The starting design was a helical minibinder of 91 residues, modelled against a sulfurtransferase from a Gammaproteobacteria bacterium. It sat on the target mainly through its first and fourth helices, with further contacts from a loop and its third helix. All structures and binding effects described here were model predictions, and none should be taken as an experimental finding.

Target sequence: MLNHDKGLELNSKGYLINFAAWNKDFALQMAKEHSLELTECHWLIINFLRDYYLEFGIAPDAREIIKKLGKTIVSDMPCSKKRLESLFSNGGCKLACKIAGLPDCHCRGV

Starting binder sequence: SEENKEKIQRLKDQEKITENALKQYEKVKGDKEALVNYFLEHGEKINVAQVQEIMKAETLDEKAAAAHEAAEFLEKRLEKLRAAIAEREAN

On the binder's first helix, K7 hydrogen-bonded to the target's Y52 and A59 backbone and formed a salt bridge with its E64. Binder L11 and Q14 lay against target I58, R10 met target H106, and E3 paired with target R108. Along the fourth helix, F73, R77, K80 and L81 covered the target's L54, E55 and F56, while R88 paired with its D61 and E64. Binder N47 and Q52 reached target Y53 and N18, respectively.

Mutations below always refer to the binder. Each variant was built on, and compared with, the best design so far, called the template.

E3->L + F73->L + R77->K + L81->A yielded a binder predicted to grip the target far less firmly than the template. No reliable pose emerged. The mutations removed the charge that had paired with target R108 and changed the side chains covering target L54 and F56. Losing that cover may have mattered, but the effects could not be separated.

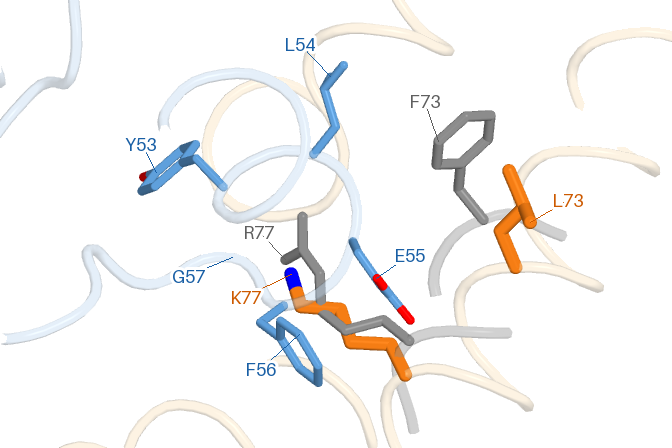
R77->K and F73->L near target L54, E55 and F56, with old side chains in gray, new ones in orange and target residues in blue. The close-ups each come from a single predicted structure, whose polar contacts are dashed; a bond that most other predictions lack is treated as absent in the text.

The R10->K + V48->N + M55->E + F73->L variant brought no predicted gain or loss. K10 kept the arginine's hydrogen bond and packing with target H106. N48 added hydrogen bonds to target N18 and the backbone of F19 and A20, while L73 lost hold of target L54 and binder N47 stopped packing on target Y53. Binder position 55 stayed out of contact. The gains and losses may have cancelled.

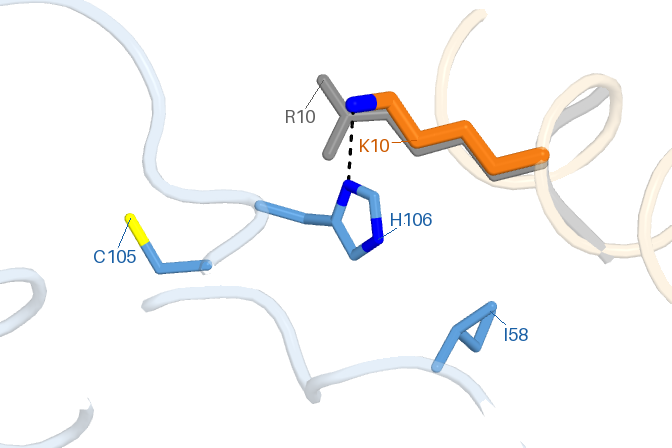
R10->K beside target I58, C105 and H106.

Against the target, the K7->M + E15->K form was predicted to perform far better than the template. Methionine gave up the lysine's hydrogen bonds and salt bridge and instead packed against target Y52, I58, P60 and D61. A flexible, nonpolar side chain plausibly suited this largely nonpolar patch, without the cost of stripping water from a charge. K15 made no lasting contact, though an indirect contribution could not be excluded. Binder E6 and E87 also gained salt bridges to target R108 and R63. This variant became the template.

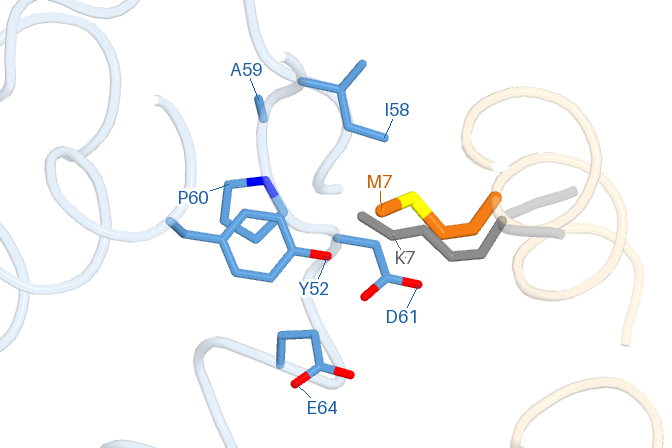
K7->M among target Y52, I58, A59, P60, D61 and E64.

F73->H + N91->Q gave a binder expected to hold the target about as firmly as the template. Histidine preserved the packing on target L54 and added a hydrogen bond to its backbone, and Q91 bonded to target R63. Meanwhile, binder N47 lost its contacts with target G57, which R77 now touched. The extra hydrogen bonds brought no clear net benefit, and the template stayed.

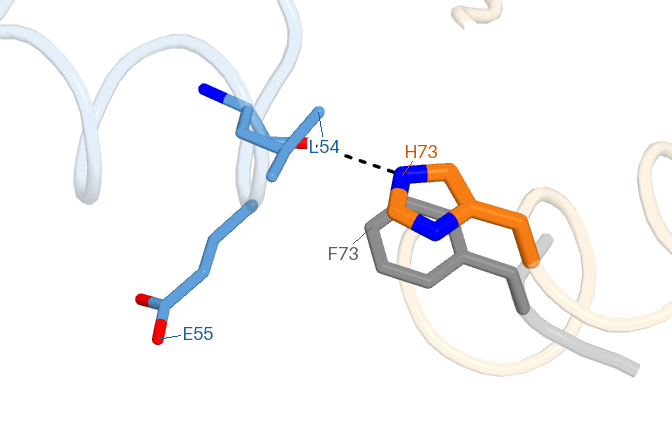
F73->H next to target L54 and E55.

The N47->Y + Q50->P + F73->H + K80->S variant was a keeper, with better predicted binding. Y47 left the asparagine's partners, target Y53 and G57, to pack against target F19, a pairing of aromatic rings. H73 again bonded to the target's L54 backbone. S80 replaced a salt bridge to target E55 with a hydrogen bond and still packed on E55 and F56, while P50 made no lasting contact. Since H73 had been part of an unimproved variant, the gain may have come from the other mutations or the combination. All four were carried into the new template.

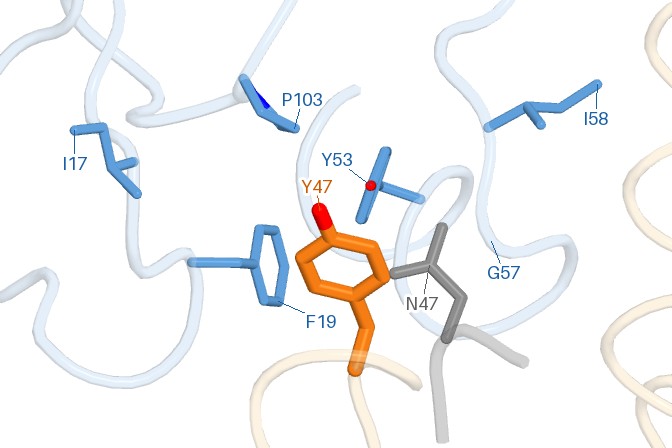
N47->Y with target F19, Y53 and G57.

In the prediction, the M7->K + R88->Y form performed worse than the template. Lysine recovered its salt bridge to target E64 but lost the methionine's packing on target I58, P60 and D61. Y88 offered a hydrogen bond to E64 where arginine had made salt bridges to both D61 and E64, and binder E87 lost its pairing with target R63. Either mutation could have been responsible.

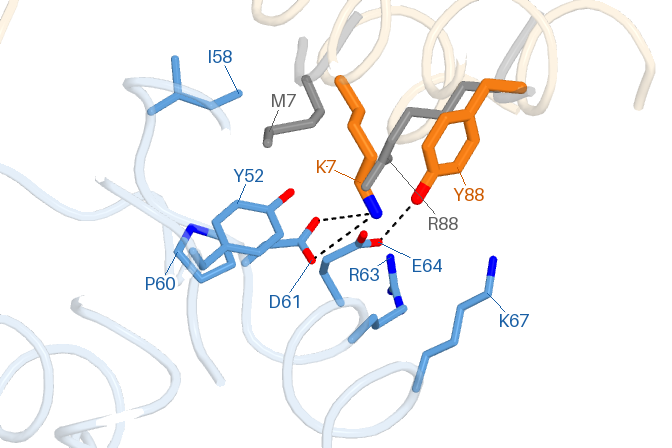
M7->K and R88->Y around target I58, P60, D61, R63 and E64.

M7->D + R10->W + A49->L + L81->S produced a binder with a much weaker predicted grip than the template. The model could not place it with confidence. Polar side chains replaced the nonpolar ones that had rested on target I58, P60 and F56, and a bulky ring replaced the arginine at target H106. Binder A49 had made no steady contact. No single cause could be identified.

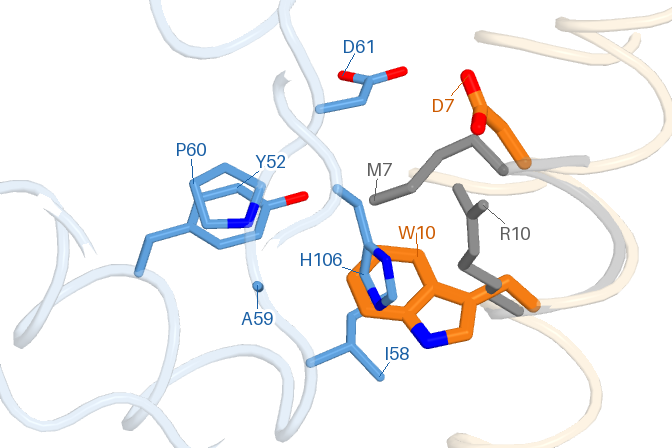
M7->D and R10->W, overlaid on the earlier design's pose, near target I58, P60, D61 and H106.

The E44->N + S80->N + E87->D + R88->L variant was dropped, as it was predicted to bind far worse. N80 still packed on target E55 and F56 but lost the hydrogen bond, and position 44 lost a marginal contact with target N18. Neither the shorter D87 nor the uncharged L88 held on to the target, so their salt bridges to its R63, D61 and E64 disappeared. That loss was a likely cause, even though binder E3 picked up R63.

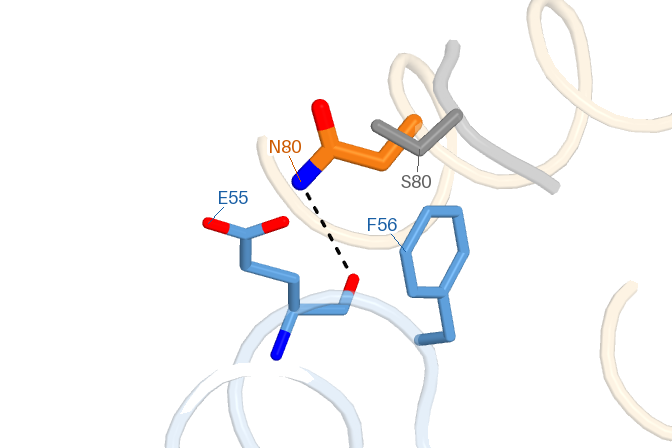
S80->N beside target E55 and F56.

The Y47->G + R88->W form fell short of the template in computed binding. Glycine left no side chain to meet target F19. Tryptophan packed against target E64 but had no positive charge to pair with it or with D61, and binder E87 switched from target R63 to K67. The new packing apparently did not make up for what was lost.

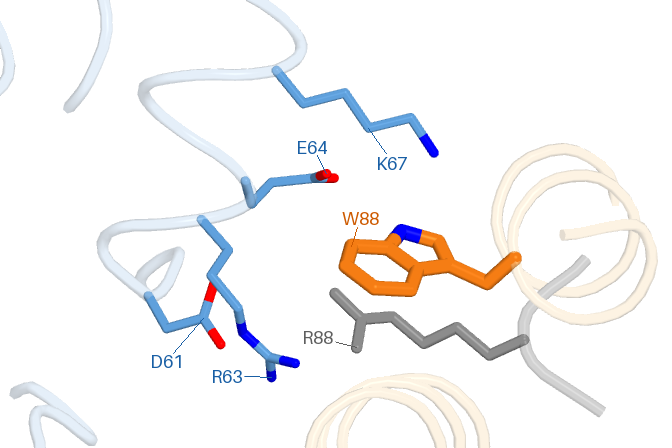
R88->W near target D61, R63, E64 and K67.

E3->M + H73->F + R77->I + R88->S yielded a binder predicted to hold on far less firmly than the template. Its placement was too uncertain to read contacts from. In the template, H73 and R77 had hydrogen-bonded to the target backbone at L54, and R77 also at E55, which phenylalanine and isoleucine side chains cannot do. The charge at binder position 88 was gone too, whereas E3 had only grazed target R108.

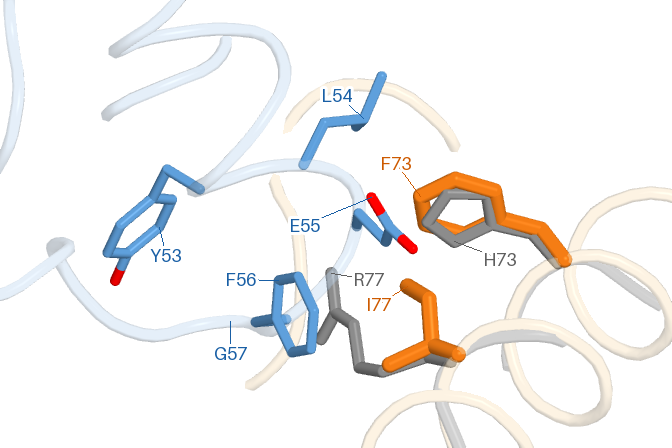
R77->I and H73->F, overlaid on the earlier design's pose, along target L54, E55, F56 and G57.

The M7->Y + R10->W + E44->F + L81->Y variant was also set aside, with far worse predicted binding. No dependable pose was found. Every mutation introduced a large aromatic ring, including where the template had packed on target I58, P60, H106 and F56. Crowding was a possible explanation, but there were no contacts to confirm it.

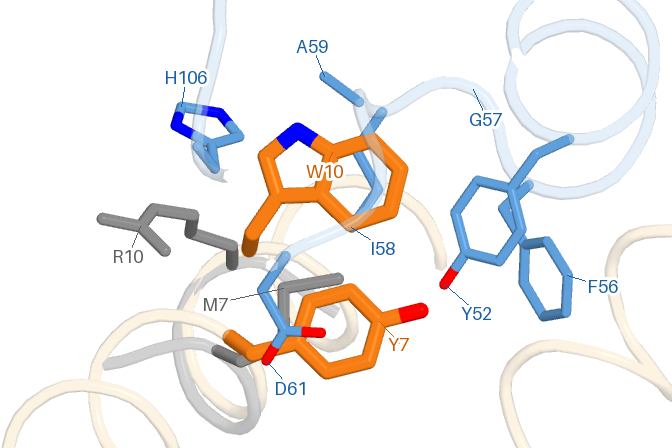
M7->Y and R10->W, overlaid on the earlier design's pose, near target Y52, I58, D61 and H106.

Against the target, the M7->N + Y47->L + S80->A + R88->N form was expected to perform far worse than the template. It too lacked a convincing pose. The mutations took away the methionine at target I58 and P60, the ring at F19, the hydroxyl at E55 and the charge facing D61 and E64, so the cause could have lain anywhere across the interface.

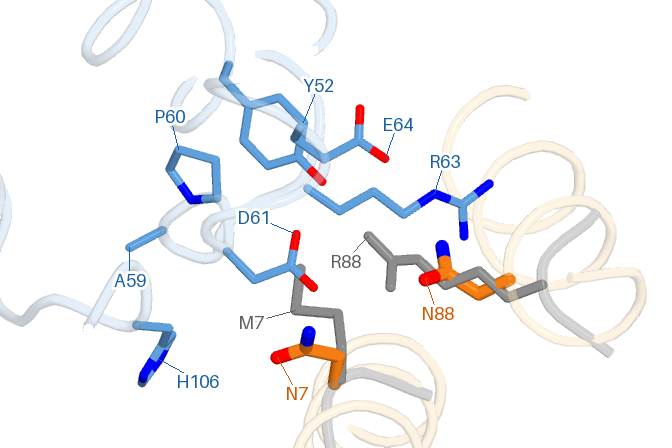
R88->N and M7->N, overlaid on the earlier design's pose, near target P60, D61, R63 and E64.

M7->I + R88->L gave a binder with a looser predicted grip than the template. Isoleucine only brushed target Y52 and I58, suggesting that a shorter, branched side chain could not reproduce the methionine's fit despite being nonpolar. L88 merely grazed target K67, and the salt bridges from binder positions 87 and 88 were lost. New pairings of binder R10 with target D61 and of L11 with target F56 did not appear to compensate.

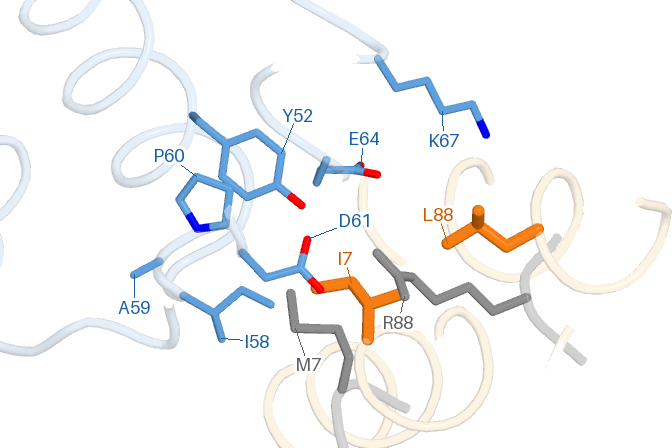
M7->I and R88->L with target Y52, I58, D61, E64 and K67.

The A84->S + R88->L variant was dropped for far worse predicted binding. S84 packed on target F56, which alanine had hardly reached, but L88 made no lasting contact and the binder shifted on the target. Binder M7 lost target D61, and E87 lost target R63. With R88->L now present in several weaker variants, the arginine looked like an anchor for this end of the helix, although it was never mutated alone.

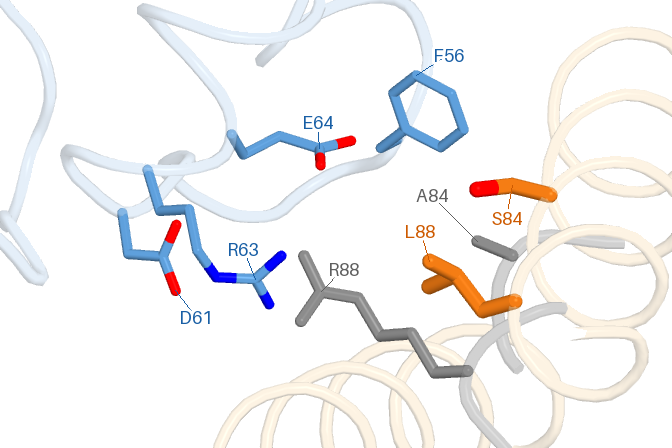
R88->L and A84->S near target F56, D61, R63 and E64.

The Y47->F + L81->Y form was modelled as performing worse than the template. Without the hydroxyl, the ring at position 47 left target F19 and only skimmed target L54. Y81 kept the packing on target F56 and added a hydrogen bond to its backbone, but binder H73 no longer packed on target L54, nor Q14 and R77 on target G57. The larger residue at 81 may have disturbed the surrounding fit, or the loss of F19 may have been enough.

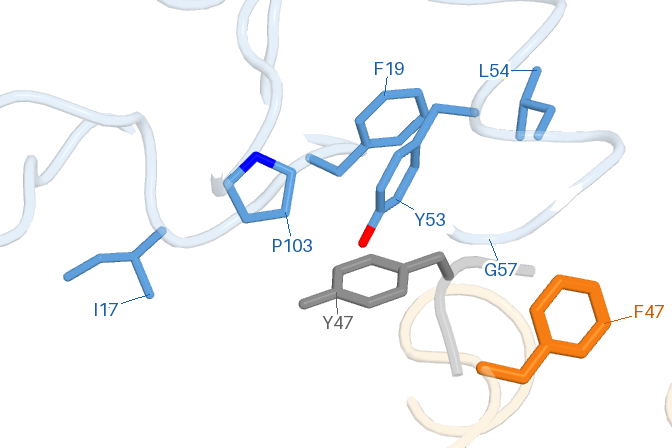
Y47->F with target F19, Y53 and L54.

E3->R + M7->I + R10->T + L81->Y yielded a binder predicted to grip far less firmly than the template. The model settled on no trustworthy pose. I7 and Y81 had each appeared in a weaker variant already. Here they came with a much shorter side chain facing target H106 and a positive charge near target R108, any of which might have contributed.

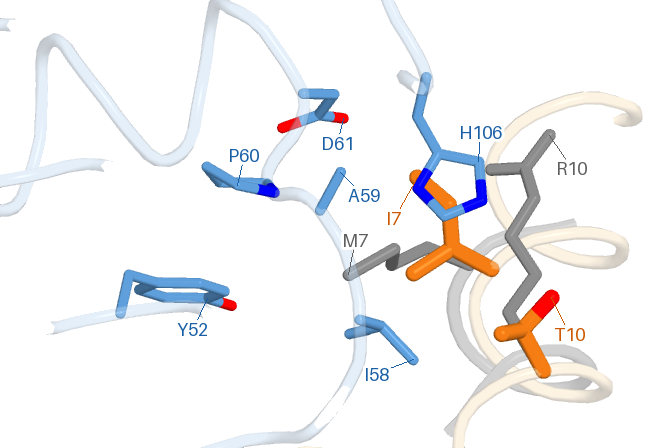
M7->I and R10->T near target I58, P60, D61 and H106.

The N4->E + E69->K + H73->L + S80->K variant was predicted to bind worse and was not kept. E4 formed a salt bridge with target R63 but sat near the like charge of target D61. L73 lost both the packing and the backbone hydrogen bond at target L54, K80 restored the salt bridge to target E55, and K69 stayed out of contact. Leucine at 73 had been tolerated in an earlier combination, so it could not be assumed to explain the decline alone.

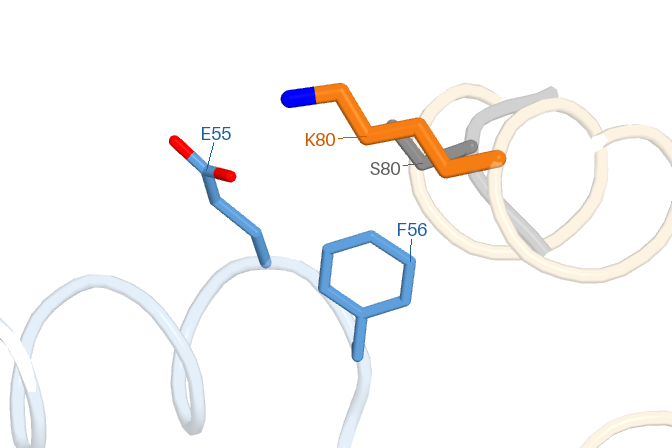
S80->K beside target E55 and F56.

Against the target, the M7->D + Q52->I form was predicted to perform on a par with the template. Aspartate lost the packing on target I58 and P60 and lay against the similarly charged target D61. Binder I52 packed on target A20, which glutamine had scarcely touched, and binder E87 moved from target R63 to K67. The contacts did not readily explain why aspartate was tolerated, though I52 may have offset a loss. The template was unchanged.

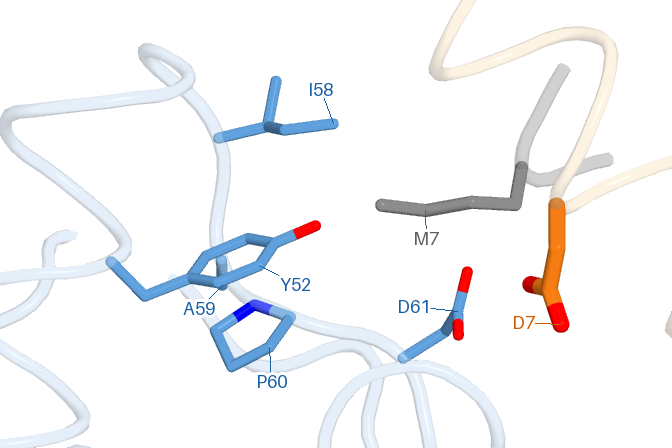
M7->D near target Y52, I58, P60 and D61.

The best design overall carried K7->M + E15->K + N47->Y + Q50->P + F73->H + K80->S. It had a confidently modelled interface and was predicted to bind far better than the starting design.

Final binder sequence: SEENKEMIQRLKDQKKITENALKQYEKVKGDKEALVNYFLEHGEKIYVAPVQEIMKAETLDEKAAAAHEAAEHLEKRLESLRAAIAEREAN

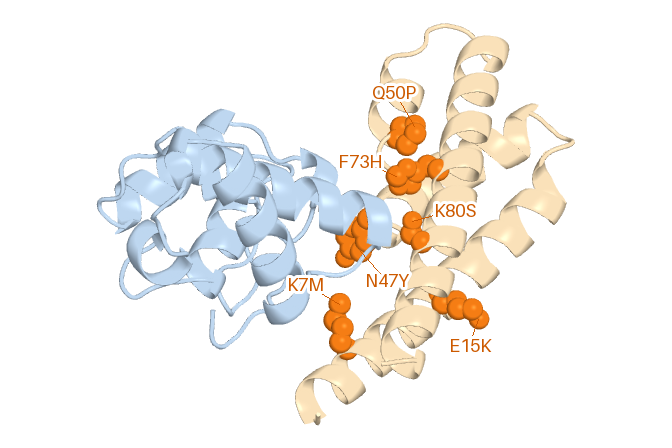
The whole final complex, with the target in pale blue, the binder in pale orange and side chains that differ from the start as orange spheres.

Taken together, the predictions favored a binder that covered the target from L54 to D61 and matched the charges just beyond, although every variant combined mutations and each preference remained an inference. On the first helix, they favored flexible, nonpolar methionine at position 7 against target I58 and P60, though aspartate was tolerated alongside I52. L11 and Q14 completed the packing on target I58, and a long basic residue at 10 suited target H106. In the loop, tyrosine at 47 reached target F19.

On the fourth helix, the favored arrangement had H73 and R77 hydrogen-bonding to the target backbone around L54, a small hydroxyl-bearing residue at 80 for target E55, and leucine at 81 on target F56. Arginine at 88 paired with target D61 and E64, with E87 beside it meeting target R63. The predictions argued most consistently against removing that arginine, since every variant without it fared worse. Replacing R77 or L81, or putting tryptophan at 10, likewise occurred only in weaker variants, and added hydrogen bonds or salt bridges did not reliably improve predicted binding when existing packing was lost.